Interviewer: How does a nanobody hold a surface where exposed aromatic rings lie among acidic side chains? The rings favor cover, while the charges need water or a polar partner. That is the problem posed by this site on a barstar (barnase inhibitor) domain-containing protein from Bacillaceae.

The target is: MSNEHESIIVIDVSNIYNAKELHLLLKEKLEFLDLYVENWDAFWDCITGFVCPLPNKMIFDGWSKFEKRLPRDTKIMKECLLDYNEEDRKDPEWKSEFLFN

The starting nanobody is: QVQLQESGGGLVQAGGSLKLSCTASGLLSSFNEVGWFRQIARKKREFVASIYVAVNIRNYLDSVKGRFIISRDDAKNTLYLQMNSLKPEDTAVYYCAARFRPSRYYGDLPTIYWGQGTQVTVSS

This is the structural model for those sequences.
Amino acid sequence: MSNEHESIIVIDVSNIYNAKELHLLLKEKLEFLDLYVENWDAFWDCITGFVCPLPNKMIFDGWSKFEKRLPRDTKIMKECLLDYNEEDRKDPEWKSEFLFN
Amino acid sequence: QVQLQESGGGLVQAGGSLKLSCTASGLLSSFNEVGWFRQIARKKREFVASIYVAVNIRNYLDSVKGRFIISRDDAKNTLYLQMNSLKPEDTAVYYCAARFRPSRYYGDLPTIYWGQGTQVTVSS
């Protein structure tokens, strides 16, 4: 695991057409553990744990068409990302910036 | 609410060993993840080791793999960090940490409980 907190990850969703592809992309880009099950509860558990905190900045390329292709999954994922930054978190260095291009 | 208390820090020569302990006012088995972080002066806390409690999977910072062993004793409600082959760069304040997995649909966020820290100093 890297200790760097100033990290930027670009996630290109322009060619993602189903939930399975989305979860596999997220697992790869965010380096989730091999036990990752492809659902949003598992996503939440991984990003709120000690091992796989989110990078400082995440840029989603191809968002507008992706959102139309997978409206339910896009809504849930965005809610998870925004909830990650809720004011109840006590460590500001764990907050992340999200761009949906 | 939950209080964590570290002990076992101290001064040790390079190559030596220390075993850190962490006790909790609540059951360690009730957390989703328990672990250790460390903080070198004027730097941010860094992850050292953790246990995902339900599945008993252990995770380590790459630089401590093979030298540090995280464990817990549920009967004593105590989390441990066995630190072997210590190096001067391991000098830090070590913090016990524990967290729950909140339900996403109830809006709860993870609450991380921190201990007060215990100093580990490794002399060359």

Designer: Every structure and binding change here is a computational prediction, not an observation. Numbering runs sequentially along each chain, without an antibody scheme. At the start, the binder's framework and its CDR1 and CDR3 loops surround target F50. CDR2 meets target L33, L35 and V51, and CDR3 also reaches the target helix bearing D41, W44 and D45.

Interviewer: In CDR3, R99 hydrogen-bonds to the backbone of target T48 and rests against T48, G49 and F50. Is R99S an improvement or a regression?

Designer: Neither; it is predicted to perform on par, so the start remains the working design. Serine keeps only F50. Binder P102 loses target W44, while binder P110 picks it up and R101 reaches target T48, which may compensate.

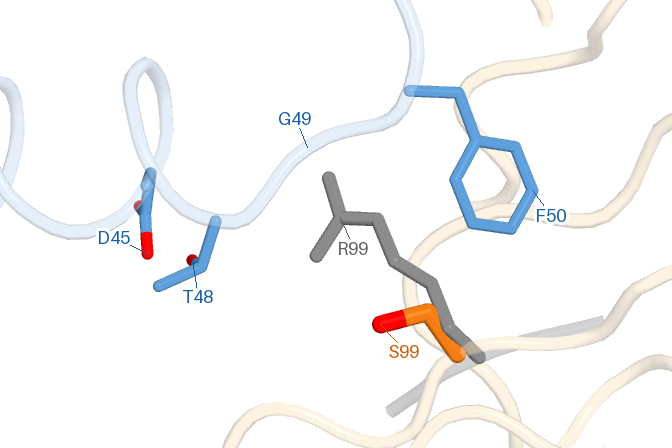
R99S is shown with target D45, T48, G49 and F50, the old side chain in gray, the new in orange and target residues in blue. Dashes in these pictures mark polar contacts in a single prediction; only those that persist from model to model count as bonds in the text.

Interviewer: E33 in CDR1 touches target F50 and hydrogen-bonds to its backbone, while L109 in CDR3 lies against target E86 and D88. Is binding gained or reduced with E33L+L109M?

Designer: Greatly reduced, in the prediction, and no reliable pose emerges. Leucine cannot make glutamate's side-chain hydrogen bond, a plausible cause, but the effects of the two changes cannot be separated.

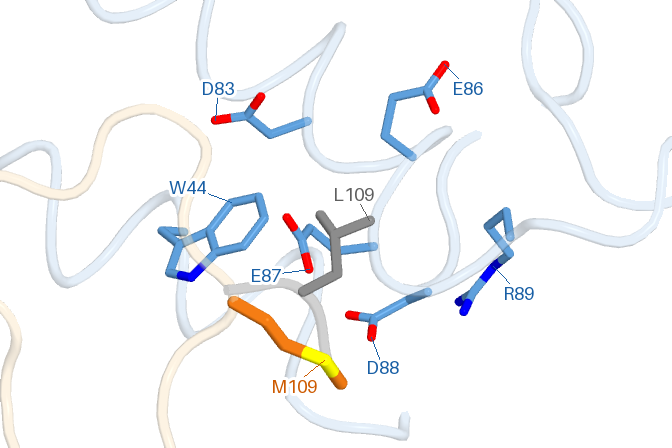
L109M is shown with target W44, D83, E86, E87, D88 and R89.

Interviewer: Back at binder R99, beside target T48, G49 and F50, tell me if R99W compromises binding.

Designer: Yes, predicted binding is compromised, and the binder's placement becomes uncertain. Since little serine is tolerated, the trouble is probably fitting a rigid ring where a flexible chain lay.

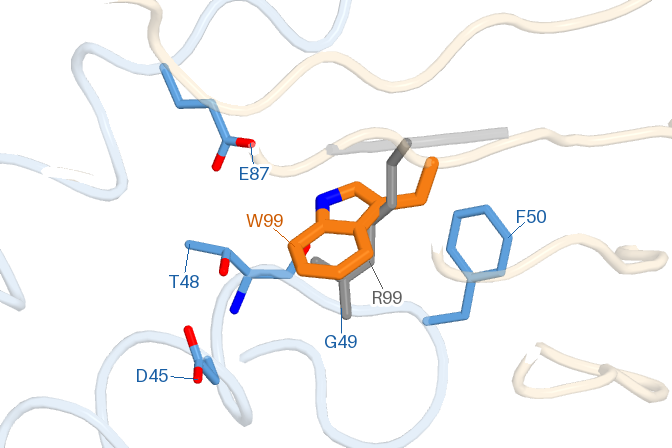
R99W is shown with target D45, T48, G49, F50 and E87.

Interviewer: A97, at the base of CDR3, touches target F50. Does A97L weaken or strengthen the grip?

Designer: It weakens the modelled grip. There is no dependable pose to inspect, but leucine may need more room than exists beside that ring.

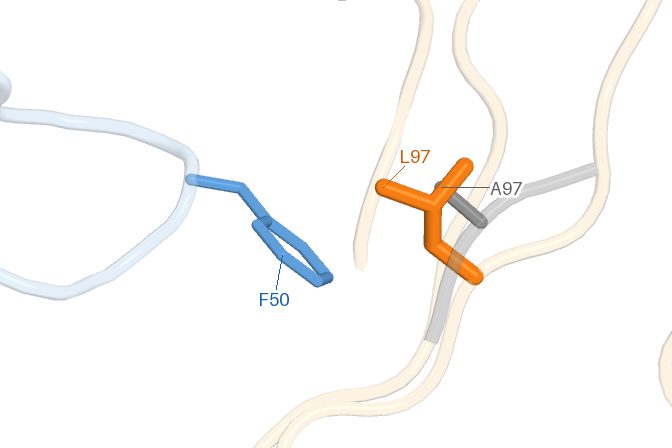
A97L is shown with target F50.

Interviewer: R99F puts phenylalanine where the binder's arginine meets target T48 through F50. Is that an improvement or a regression?

Designer: A predicted regression, again without a trustworthy pose. It echoes tryptophan: an aromatic neighbor on the target doesn't guarantee the space or angle for stacking.

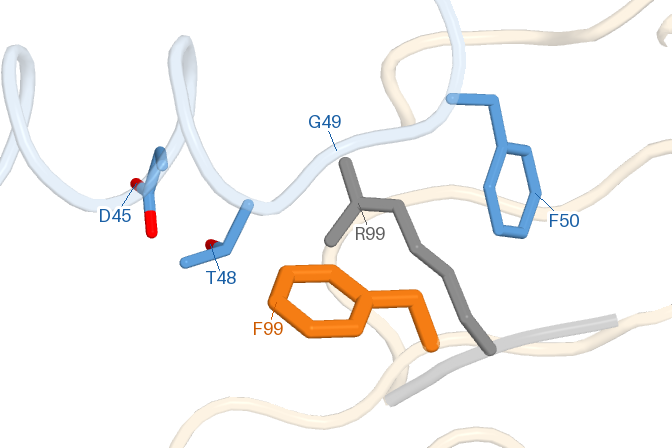
R99F is shown with target D45, T48, G49 and F50.

Interviewer: Is binding gained or reduced when A97T replaces the binder's alanine against target F50?

Designer: Neither; computed binding is about the same, and alanine stays. Threonine keeps the F50 contact. Set beside leucine, this suggests room for only a modest increase in size.

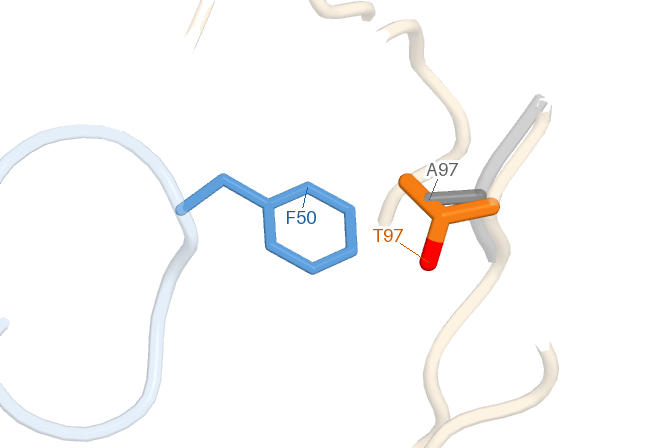
A97T is shown with target F50.

Interviewer: I112 in CDR3 sits against target F50 and W94. Tell me if I112V compromises binding.

Designer: No, binding is predicted to stay intact, though the change isn't adopted. The shorter valine holds F50 and lets go of W94, so that second contact seems to contribute little.

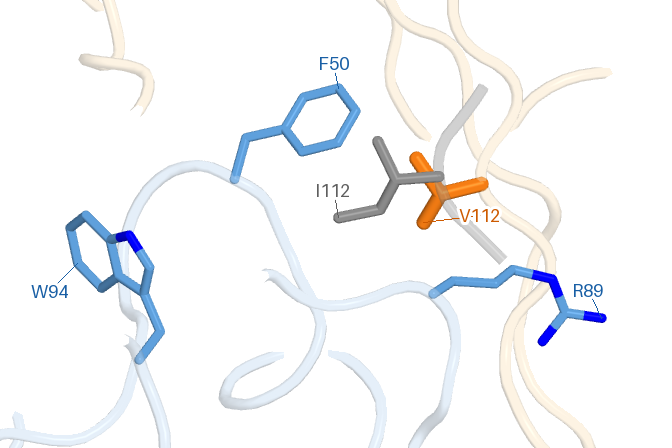
I112V is shown with target F50, R89 and W94.

Interviewer: R104 in CDR3 leans on target W44. Does R104Y weaken or strengthen the hold?

Designer: It strengthens the predicted hold and enters the working design. Tyrosine keeps W44 and adds target C80. Binder P110 also meets W44, although P102 loses its backbone hydrogen bond to it. A ring probably covers this largely nonpolar patch between helices better than a charged chain does.

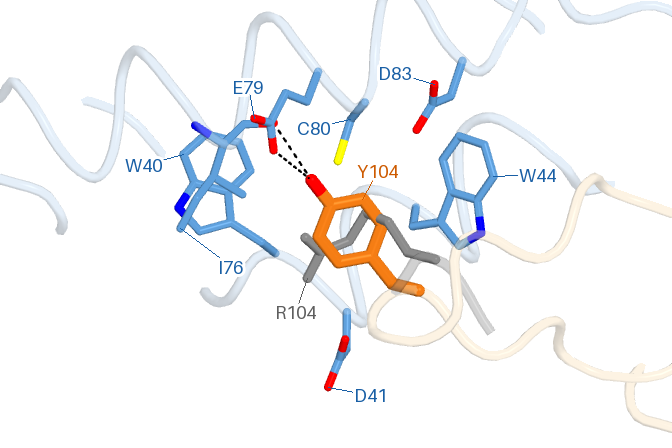
R104Y is shown with target residues including W44, E79, C80 and D83.

Interviewer: Binder L109 touches the target's acidic E86 and D88. Is L109R an improvement or a regression over the new working design?

Designer: Neither; it is computed to be on par, so leucine stays. Arginine trades those contacts for a salt bridge with target E87, and framework K44 shifts from target E93 to D91. An exposed ion pair may barely repay the cost of shedding water.

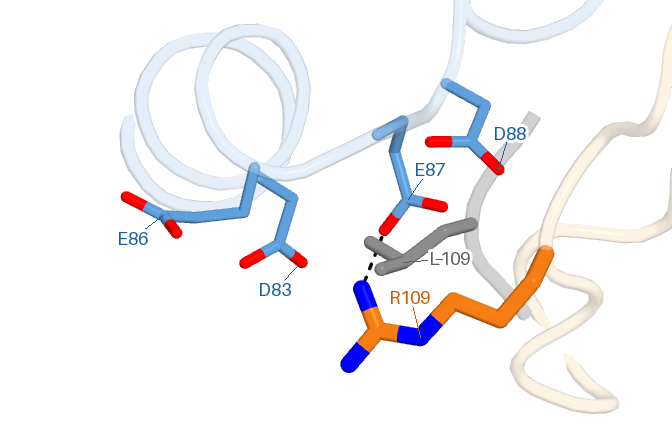
L109R is shown with target D83, E86, E87 and D88.

Interviewer: R58 in CDR2 has no lasting contact with the target. Is binding gained or reduced with R58T?

Designer: Neither; expected binding is essentially unchanged, and arginine is retained. Threonine finds no partner either, as fits a position outside the interface. Binder L109 loses target D88 at no apparent cost.

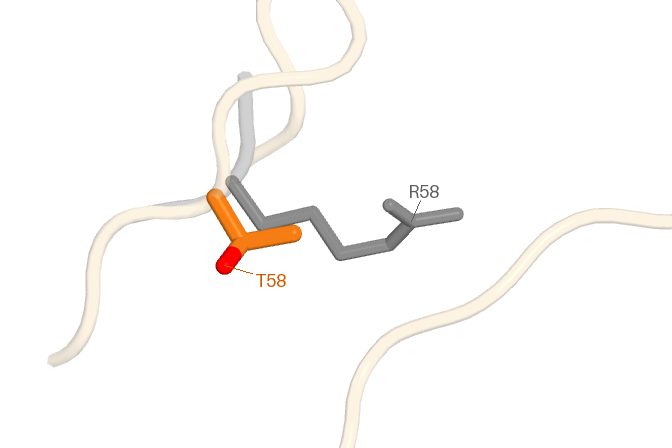
R58T is shown, with no target residue close enough to draw.

Interviewer: In the working design, R99 now forms a salt bridge with target D45, hydrogen-bonds to its backbone and touches G49 and F50. Does R99P compromise binding?

Designer: Yes, severely, by the prediction, leaving no credible pose. Serine's earlier tolerance suggests that more than the lost side chain is involved. Proline restricts the backbone and removes its amide hydrogen, which could distort CDR3.

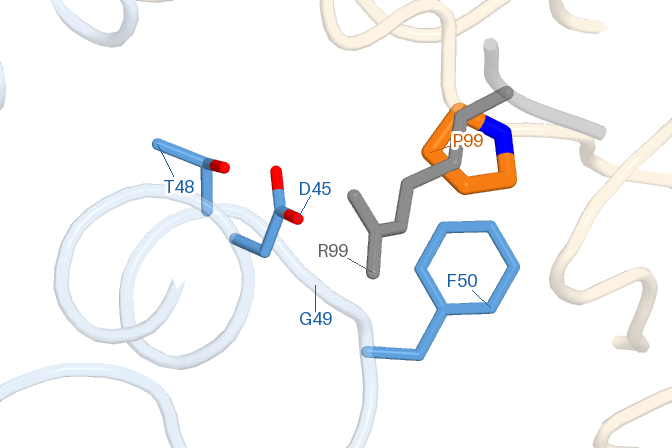
R99P is shown with target D45, T48, G49 and F50.

Interviewer: D108 in CDR3 only grazes target W44. Does D108V weaken or strengthen the grip?

Designer: It strengthens the computed grip and joins R104Y in the working design. Valine also just brushes W44, and binder L109 loses target D88, so the contacts don't explain the gain. Removing a negative charge near an acidic target is one possibility.

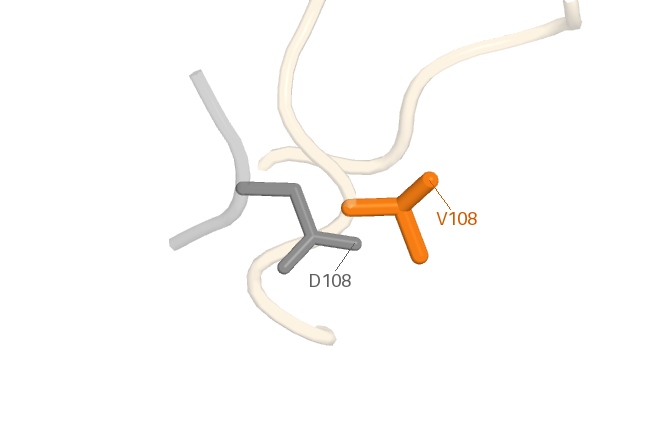
D108V is shown with the old binder laid onto the new pose and no target residue close enough to draw.

Interviewer: S103 in CDR3 hydrogen-bonds to target D41. Is S103R an improvement or a regression?

Designer: A large predicted regression. Arginine finds no stable partner. Binder Y104 loses its backbone hydrogen bond to target D41, and binder N32 and P102 lose target D45. New contacts with target M1, W40 and V51 don't make up for it. Serine probably seats the loop close to the helix in a way long arginine cannot, despite its complementary charge.

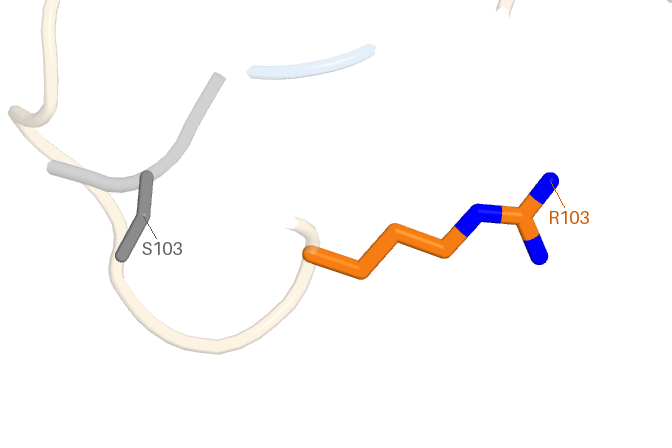
S103R is shown with the old binder overlaid on the new pose and no target residue near enough to draw.

Interviewer: Nearby, binder Y105 lies against target W40 and D41, and its backbone hydrogen-bonds to D41. Is binding gained or reduced with Y105N?

Designer: Reduced, in the model. Asparagine makes no persistent contact, and binder S103 loses its bond to D41 too. The ring may steady this stretch of loop so that its hydrogen bonds line up.

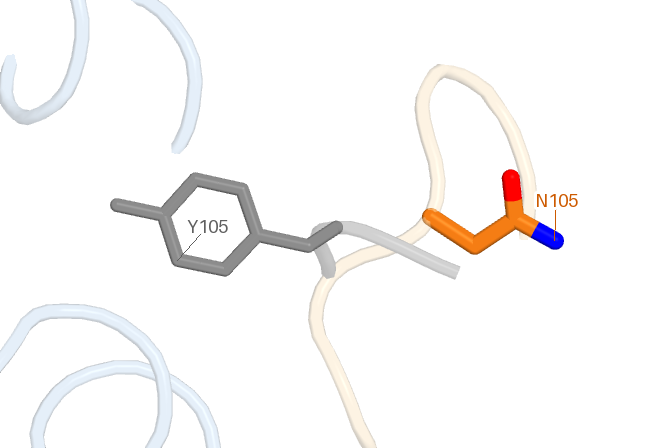
Y105N is shown with the old binder superimposed on the new pose and no target residue within drawing range.

Interviewer: G35 in CDR1 makes only glancing contact with target F50. Tell me if G35Y compromises binding.

Designer: Yes, predicted binding suffers greatly, and the binder has no convincing placement. Glycine's lack of a side chain probably leaves space for F50, and tyrosine would fill it.

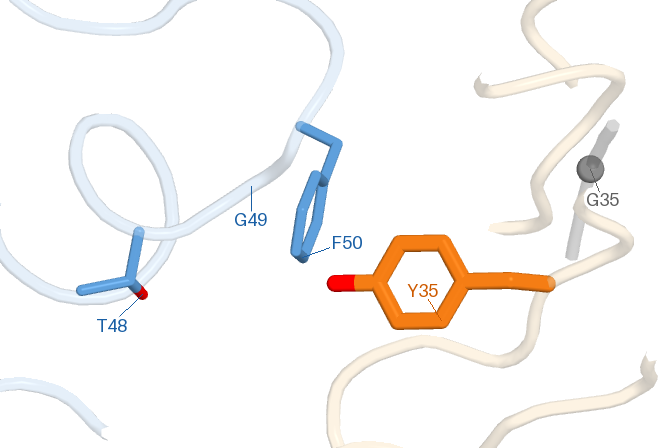
G35Y is shown with target T48, G49 and F50.

Interviewer: Binder S103 bonds to target D41, and binder I112 rests on target F50. Does S103A+I112P weaken or strengthen the hold?

Designer: It weakens the expected hold. Proline still touches F50, but alanine has no steady partner. Binder Y104 and Y105 lose their backbone bonds to D41, though Y104 gains a bond to the backbone of target E79. That pattern points toward the missing serine hydroxyl, but proline could also be bending the loop.

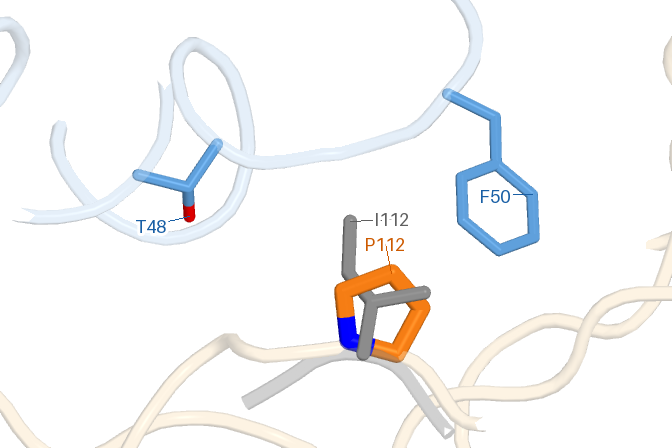
I112P is shown with target T48 and F50.

Interviewer: I57 in CDR2 scarcely reaches target L35, and binder L109 now has no regular contact. Is I57R+L109R an improvement or a regression?

Designer: A predicted improvement, and both changes are kept. R57 forms a salt bridge with target D34 and R109 with target E87, while binder S50 loses target F50. Matching acids on either flank plausibly helps. L109R alone was neutral, which hints at I57R, but that was before D108V, so neither earns sole credit.

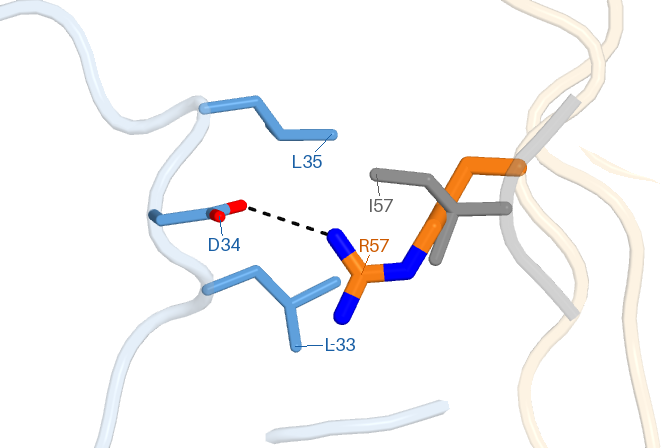
I57R is shown with target L33, D34 and L35.

Interviewer: Which design comes out best overall?

Designer: The one carrying I57R+R104Y+D108V+L109R. It is predicted to bind far better than the start, with moderate confidence in the modelled interface.

Its sequence is: QVQLQESGGGLVQAGGSLKLSCTASGLLSSFNEVGWFRQIARKKREFVASIYVAVNRRNYLDSVKGRFIISRDDAKNTLYLQMNSLKPEDTAVYYCAARFRPSYYYGVRPTIYWGQGTQVTVSS

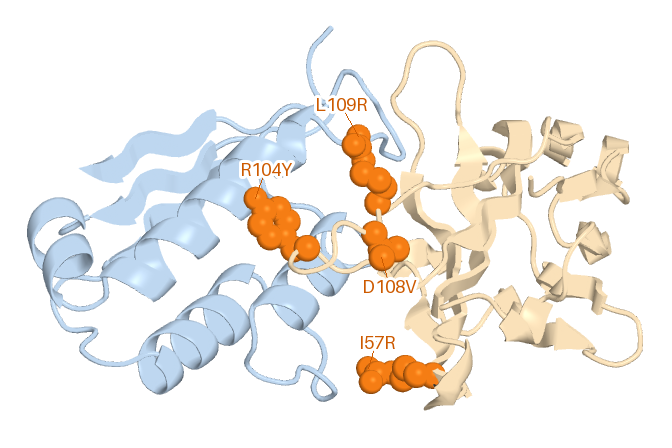
The whole final complex is shown with the target pale blue, the binder pale orange and side chains that differ from the start as orange spheres.

Interviewer: What does this target want from a binder?

Designer: The predictions favor an uncrowded cradle for target F50, formed by binder E33, F37, F47, A97, R99 and I112. That means keeping glycine at 35, a small residue at 97 and probably the hydrogen-bonding glutamate at 33. Serine at 99 and valine at 112 are tolerated.

Along the target's helices, they favor tyrosine at binder 104, which in the final model covers target W44 and C80 and hydrogen-bonds to D83. A small hydrogen-bonding side chain at binder 103 and tyrosine at 105 appear to hold the loop against target D41. Around the rim, they prefer valine to aspartate at binder 108, and arginines together at 57 and 109, facing target D34 and E87.

They disfavor bulk at binder 35 or 97, aromatics or proline at 99, and asparagine at 105. Even against this acidic surface, positive charge appears useful only where it fits, and arginine at 103 is predicted to cost a great deal.